Editing a minibinder against a CBS domain containing protein

A leucine on one helix of the target, a CBS domain containing protein, sat in the middle of the binding site, where side chains from the first and third helices of a 71-residue minibinder converged. All structures and binding effects described here came from computation rather than measurement.

Target sequence: MSRYQYVRDIMAKPVLTTTPDTALNVALGTMLQKRIHRLPVVDSSNPNKVVGIVTERNLRLAADSPFLEESAQEVLEHLAKHKVGEIMRSSVTTVTEDASIVEAAKMMRVSNVGGVPVLDKQGQLVGIITRTDMIDHLIRVLEPLDEGQRE

Starting binder sequence: MSSSSSSSSFDEIFKLILEFLRQYDDFKDPDSLRKAFREFLKKRGVSDEKFKIAMRMFSTVLAIVAARKRR

Here is the predicted structure of the unmutated complex.
Amino acid sequence: MSRYQYVRDIMAKPVLTTTPDTALNVALGTMLQKRIHRLPVVDSSNPNKVVGIVTERNLRLAADSPFLEESAQEVLEHLAKHKVGEIMRSSVTTVTEDASIVEAAKMMRVSNVGGVPVLDKQGQLVGIITRTDMIDHLIRVLEPLDEGQRE
Amino acid sequence: MSSSSSSSSFDEIFKLILEFLRQYDDFKDPDSLRKAFREFLKKRGVSDEKFKIAMRMFSTVLAIVAARKRR
């Protein structure tokens, strides 16, 4: 019986989150500190309810506004002034923890996303599954084949 | 020690970067700016954790600025 059939078998947990009222500089700081590229956005009053997702790319694009033209200082001031809720993607692709890994991979491909929040049966946030998790899984599956060659 | 939360800690880091930028020469190359910022942080005696986050944040901001100038 393979223990690597479902999203819950390979997903990242605990999942770090942010809220719509969080300043962009704080969200960026969290991403840089934890070396992650995206954060599920949860309701300020209900930390288990996903209301969006924000990525490092979203933050960089928001700081690349035509209004902010010249300086690192203006970039920093913009990131401190604006909130996650202003730039997050509110239409969030998610999967359930009992979905197959294949279903999650297809969802990421069709939706062109690098990671999706994972929900339980009650719709509560329990993890995140990413391209990195998929690559790690692929390595795990293929590693026995590489044992037949020096490695 | 600064204010009471991790949110406050990131605000402190952003303030340090802003303070440094008010003092620097414009149009230096990114490597020279990062070296100068590193010395600025060392003089301030920030914790190792704050140092690492601040350097990554500074580098990210410089990369955003550099991407604009290429256009």

That leucine was target L76, in a largely nonpolar patch with L28, L32, A72 and V75. Target T30 and Q33 formed one polar edge, and D64 and the following loop formed another. Each mutant was compared with the parent sequence, meaning the best design up to that point. Edits always name binder residues.

The first mutant was F14W/V65A. Binder F14 lay against target N25, L76 and L79, and binder V65 against target A72. As a result of these edits, predicted affinity decreased, and the parent stayed. No reliable bound arrangement emerged. Tryptophan may have been too bulky, or alanine too small to cover target A72.

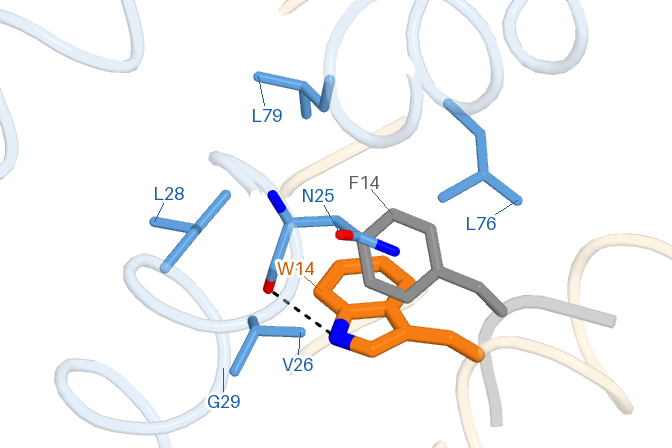
F14W beside target N25, L76 and L79, with the old side chain in gray, the new one in orange and target residues in blue. Only one of the repeated predictions is pictured each time, with dashes for its possible hydrogen bonds; the text goes by what most predictions agree on, which may be fewer bonds.

Next came M57Q/I64T. Binder M57 touched target L32, while binder I64 rested on target R60, A63 and V75. This pair was a predicted regression and was dropped. The complex could not be modelled with confidence. Both edits put polar groups against nonpolar surface, where they may have shed water without finding hydrogen-bond partners.

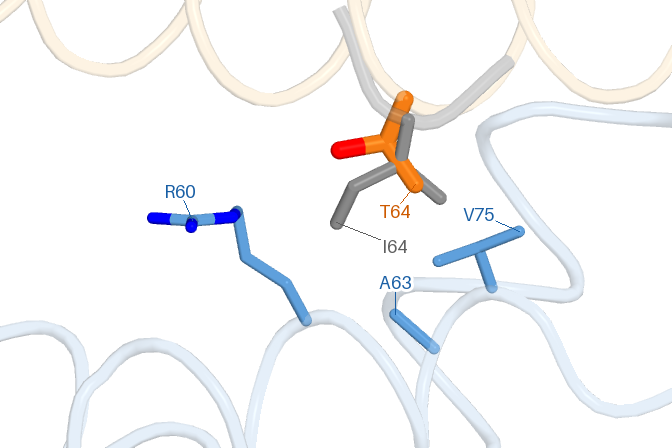
I64T with target R60, A63 and V75.

L21F/T60V replaced a leucine touching target A72 and Q73 and a threonine touching target L28. For this binder, the edits were predicted to be binding-neutral, and the parent was retained. F21 reached only target A72, V60 shifted to target R60, and binder R68 lost its salt bridge to target D64. The added hydrophobicity apparently rearranged contacts without net benefit.

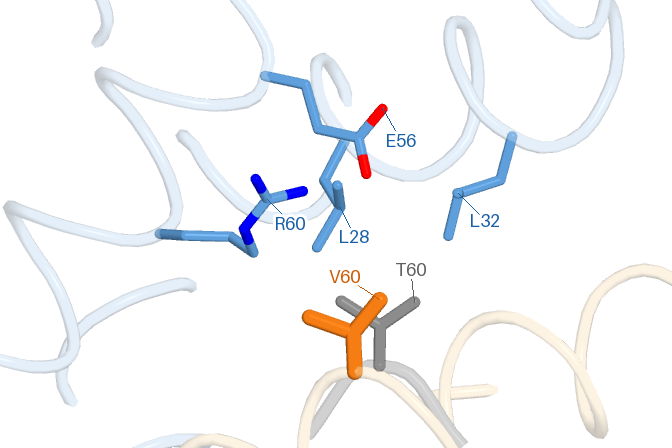
T60V among target L28, L32, E56 and R60.

In S9M/R68K, binder S9 had no steady contact, whereas binder R68 formed a salt bridge with target D64 and a hydrogen bond to the backbone of target A63. The predicted consequence was strengthened binding, and this mutant became the parent sequence. M9 only grazed target Q33. K68 lay along target D64, L68 and E70 and hydrogen-bonded to the backbone of target S65, while binder V65 and K69 gained contact with target E70. A closer fit to this acidic loop may have outweighed the lost salt bridge, though neither edit was tested alone.

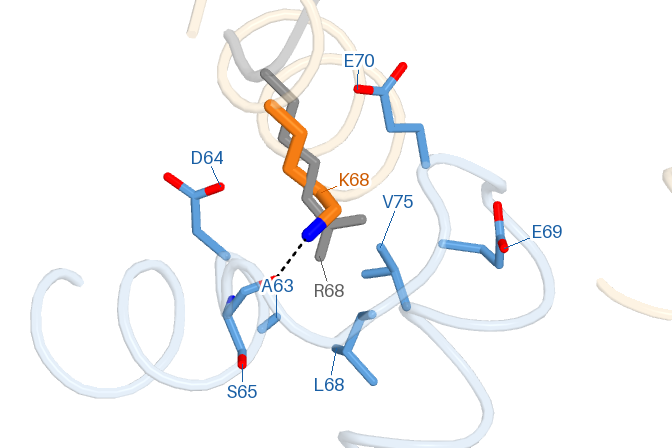
R68K beside target D64, S65, L68 and E70.

R56M/A63P altered an arginine that hydrogen-bonded to the backbone of target L32, near the like-charged target R35, and an alanine that brushed target R60. The modelled interface afterwards was plausibly far less stable, and the edits were discarded. No trustworthy pose was found. Proline, which lacks the backbone hydrogen that a helix needs, was the likelier cause.

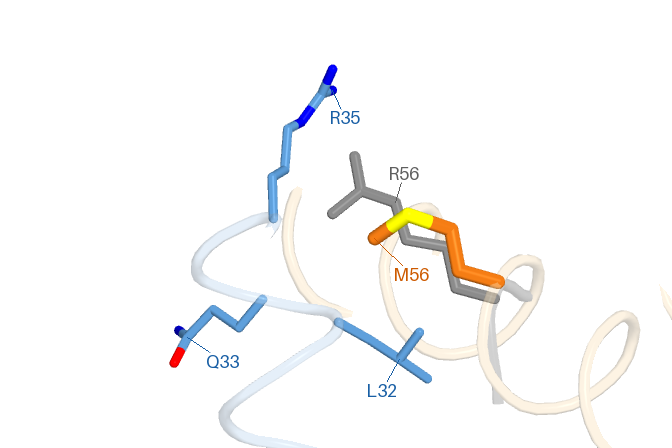
R56M near target L32, Q33 and R35.

T60V returned in T60V/A67R. Binder T60 touched target L28, and binder A67 scarcely reached target D64. Predicted affinity held, so the parent stood. V60 met target L32 and R60, and R67 formed a salt bridge with target D64. Exposed ion pairs compete with water, which may be why this one brought no evident gain.

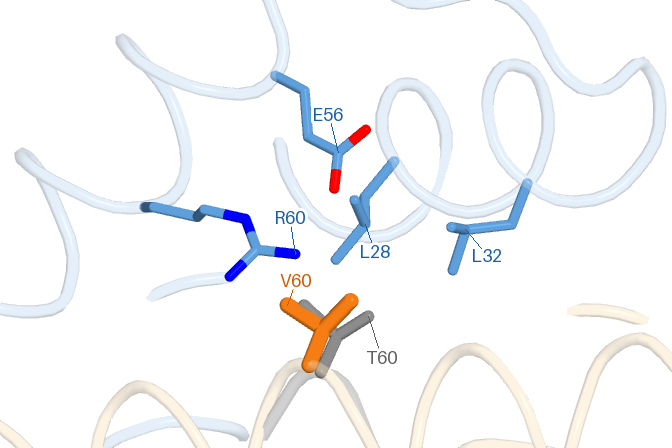
T60V with target L28, L32, E56 and R60.

Another mutant combined F10V/I17T/L21D/K68Y. Binder F10 covered target V26, G29, T30 and Q33, binder I17 and L21 touched target L76 and A72 respectively, and binder K68 held the acidic loop. The prediction was a large regression, and the mutant was rejected. Its placement on the target was uncertain. It shrank one side chain, made two nonpolar contacts polar and removed a positive charge, so no single edit could be blamed.

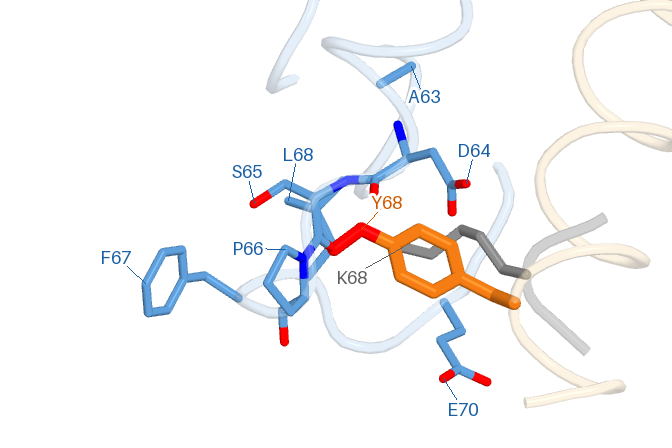
K68Y beside target D64, S65, L68 and E70.

L21M/A67I changed the leucine on target A72 and the alanine just within reach of target D64. These edits hindered predicted binding and were not kept. M21 still touched target A72, I67 remained marginal, and binder V65 lost target E70. Such small contact changes did not clearly explain the decline.

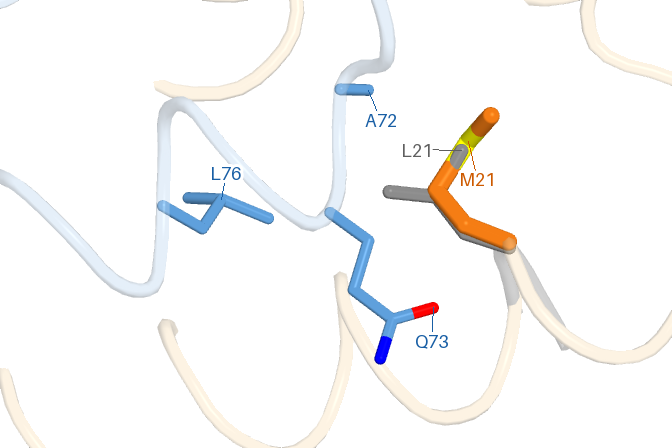
L21M near target A72, Q73 and L76.

I17V/R56V shortened the isoleucine on target L76 and replaced the arginine against target L32 and R35. The computed consequence was greatly weakened binding, leaving the parent in place. The binder had no dependable docked position. V17 may have fallen short of target L76, and valine, branched close to the backbone, could have been unfavorable in either helix.

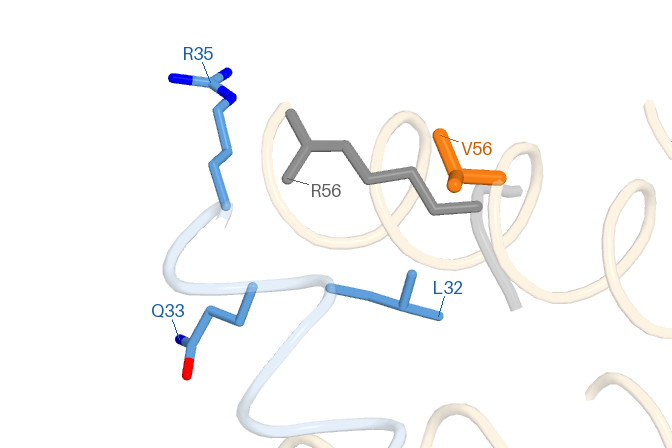
R56V beside target L32, Q33 and R35.

S6D/S7E/D11N/K69R mostly involved faint contacts: binder S6 with target Q33, binder S7 with target V26, and binder D11 with target N25 and V26. Binder K69 leaned on target E70. The modelled interface was plausibly more stable, and all these edits entered the parent sequence. D6 remained peripheral, but E7 settled on target V26, N11 hydrogen-bonded to target N25, and R69 added a hydrogen bond to the backbone of target E70, although binder V65 lost that residue. Better-matched polar groups at both ends of the site probably contributed.

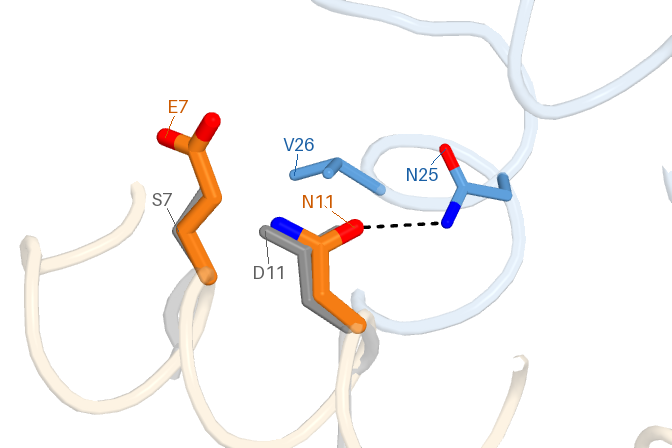
D11N and S7E with target N25 and V26.

In S2I/F10H, binder S2 had hydrogen-bonded to target T30, and binder F10 spanned target V26, G29, T30 and Q33. As a result of the pair, predicted affinity increased greatly, making this the new parent sequence. H10 kept the old ring's contacts and added hydrogen bonds to target T30 and Q33. I2 nestled against target V26 and T30, and the backbones of binder M1 and I2 bonded to target T17. Binder D6 also gained a hydrogen bond to target Q33, and contact with target E77 passed from binder F14 to L18. A polar ring seemingly suited this edge while the N-terminus extended the interface, but their shares were not separable.

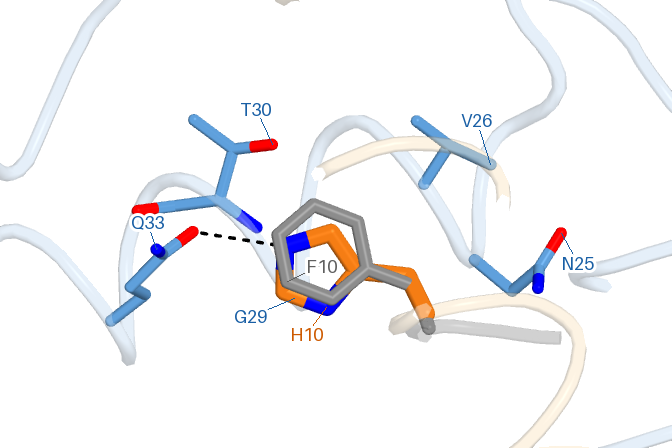
F10H among target V26, G29, T30 and Q33.

F14V/R69E replaced the ring on target L76 and A80 and the arginine bonded to the backbone of target E70. The prediction showed no real change, and the parent remained. V14 touched target N25 and L76, while E69 had no lasting contact. Binder V61 moved onto target L76, perhaps compensating for the smaller neighbor.

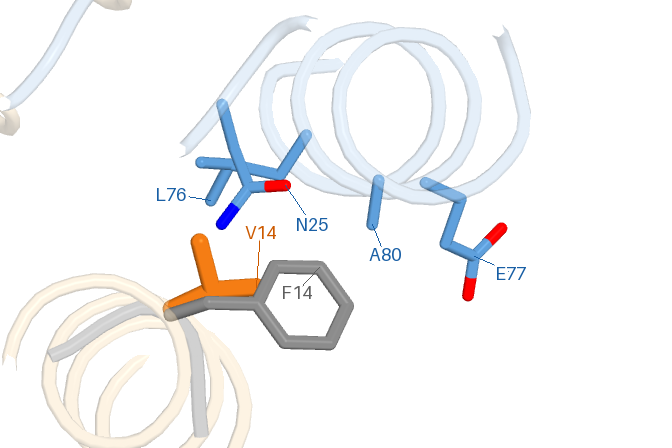
F14V with target N25, L76, E77 and A80.

F14L/R56N/I64A/R71F followed. Binder F14 contacted target L76 and A80, binder R56 the backbone of target L32, binder I64 target R60, A63, D64 and V75, and binder R71 formed a salt bridge with target D64. Together the edits were binding-neutral in the prediction and were not adopted. L14 kept the ring's partners and added target N25, N56 still touched target L32, A64 retained only target A63, and F71 made no steady contact. Binder K68 and R69 lost their hydrogen bonds to the loop. New contacts, from binder D6 to target K34 and binder V61 to target L76, may have offset the losses.

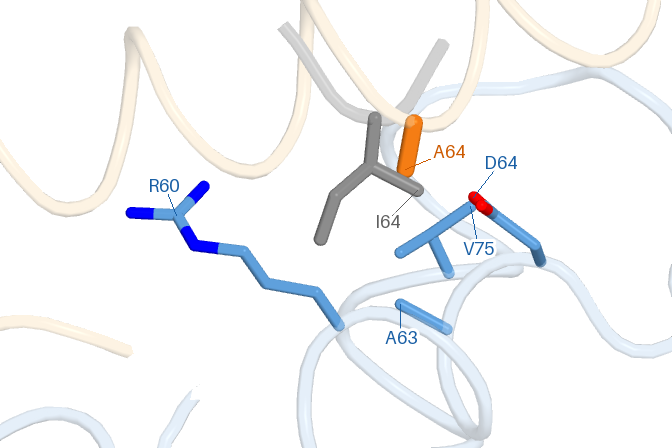
I64A beside target R60, A63, D64 and V75.

N11H/R71K exchanged the asparagine bonded to target N25 and the arginine paired with target D64. The expected consequence was preserved binding, so the parent continued. H11 rested on target V26 instead, and K71 kept the salt bridge. Neither original side chain appeared essential.

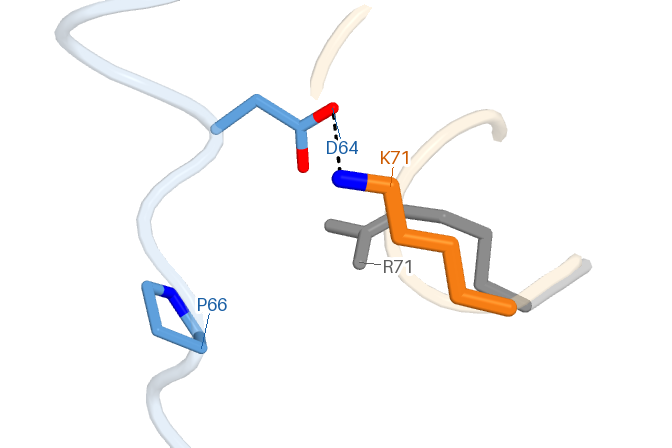
R71K near target D64 and P66.

I2N/I64D replaced one isoleucine on target V26 and T30 and another on target R60, A63, D64 and V75. The modelled interface was plausibly much less stable, and the mutant was set aside. No convincing complex was obtained. Since alanine had been tolerated at binder position 64, burying a negative charge near target D64 seemed more harmful than losing bulk, though N2 may also have loosened the N-terminus.

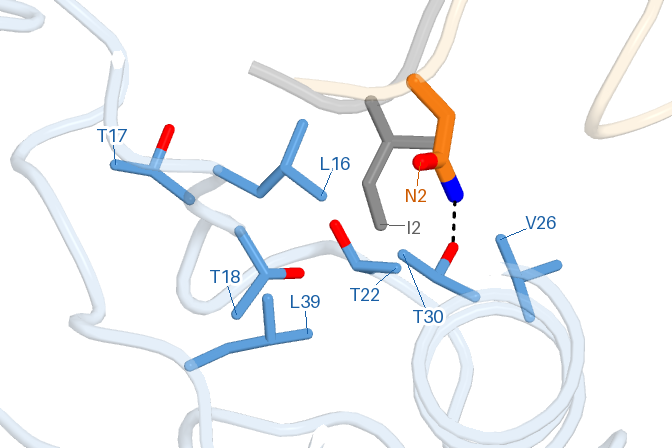
I2N among target T17, V26 and T30.

In E7R/E49I/R56A/M57F, binder E7 touched target V26, binder E49 skimmed target Q33, binder R56 bonded to the backbone of target L32, and binder M57 lay on target L28 and L32. Predicted affinity held, and the parent was kept. R7 and A56 stayed on target V26 and L32 respectively, I49 had no stable partner, and F57 spread further, onto target N25, G29, L76 and L79. Its broader packing may have balanced the lost hydrogen bond.

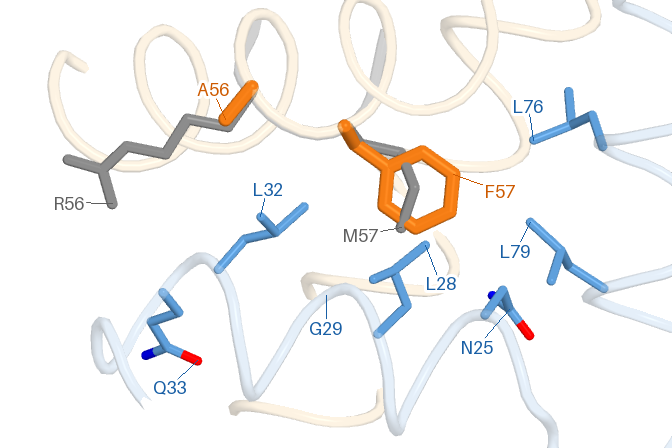
M57F and R56A with target N25, L28, G29, L32, L76 and L79.

The best design was therefore the parent carrying S2I/S6D/S7E/S9M/F10H/D11N/R68K/K69R. It was predicted to bind far better than the start, with a confidently modelled interface.

Final binder sequence: MISSSDESMHNEIFKLILEFLRQYDDFKDPDSLRKAFREFLKKRGVSDEKFKIAMRMFSTVLAIVAAKRRR

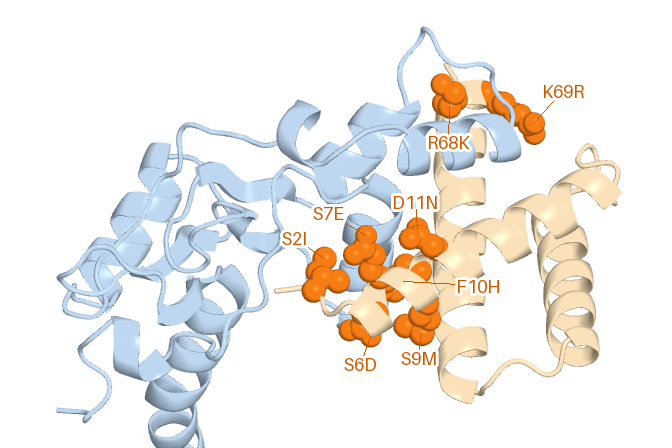
The whole final complex, with the target in pale blue, the binder in pale orange and side chains that differ from the start as orange spheres.

For this target, the predictions favored a nonpolar center, with binder positions 14, 17, 18, 21, 57, 61, 64 and 65 covering target L28, L32, A72, V75 and L76. Size was negotiable: binder position 14 accepted valine or leucine, 57 phenylalanine and 64 alanine. At one edge they favored histidine at binder position 10 facing target T30 and Q33, together with isoleucine at 2 and backbone pairing with target T17. At the other they favored lysine at binder position 68 along the acidic loop, while the arginines at 56, 69 and 71 were replaceable. Because edits always came in groups, these preferences remain inferences. The predictions argued against polar or charged side chains in the center, proline within a helix and, more tentatively, tryptophan at binder position 14 or valine at 17 or 56.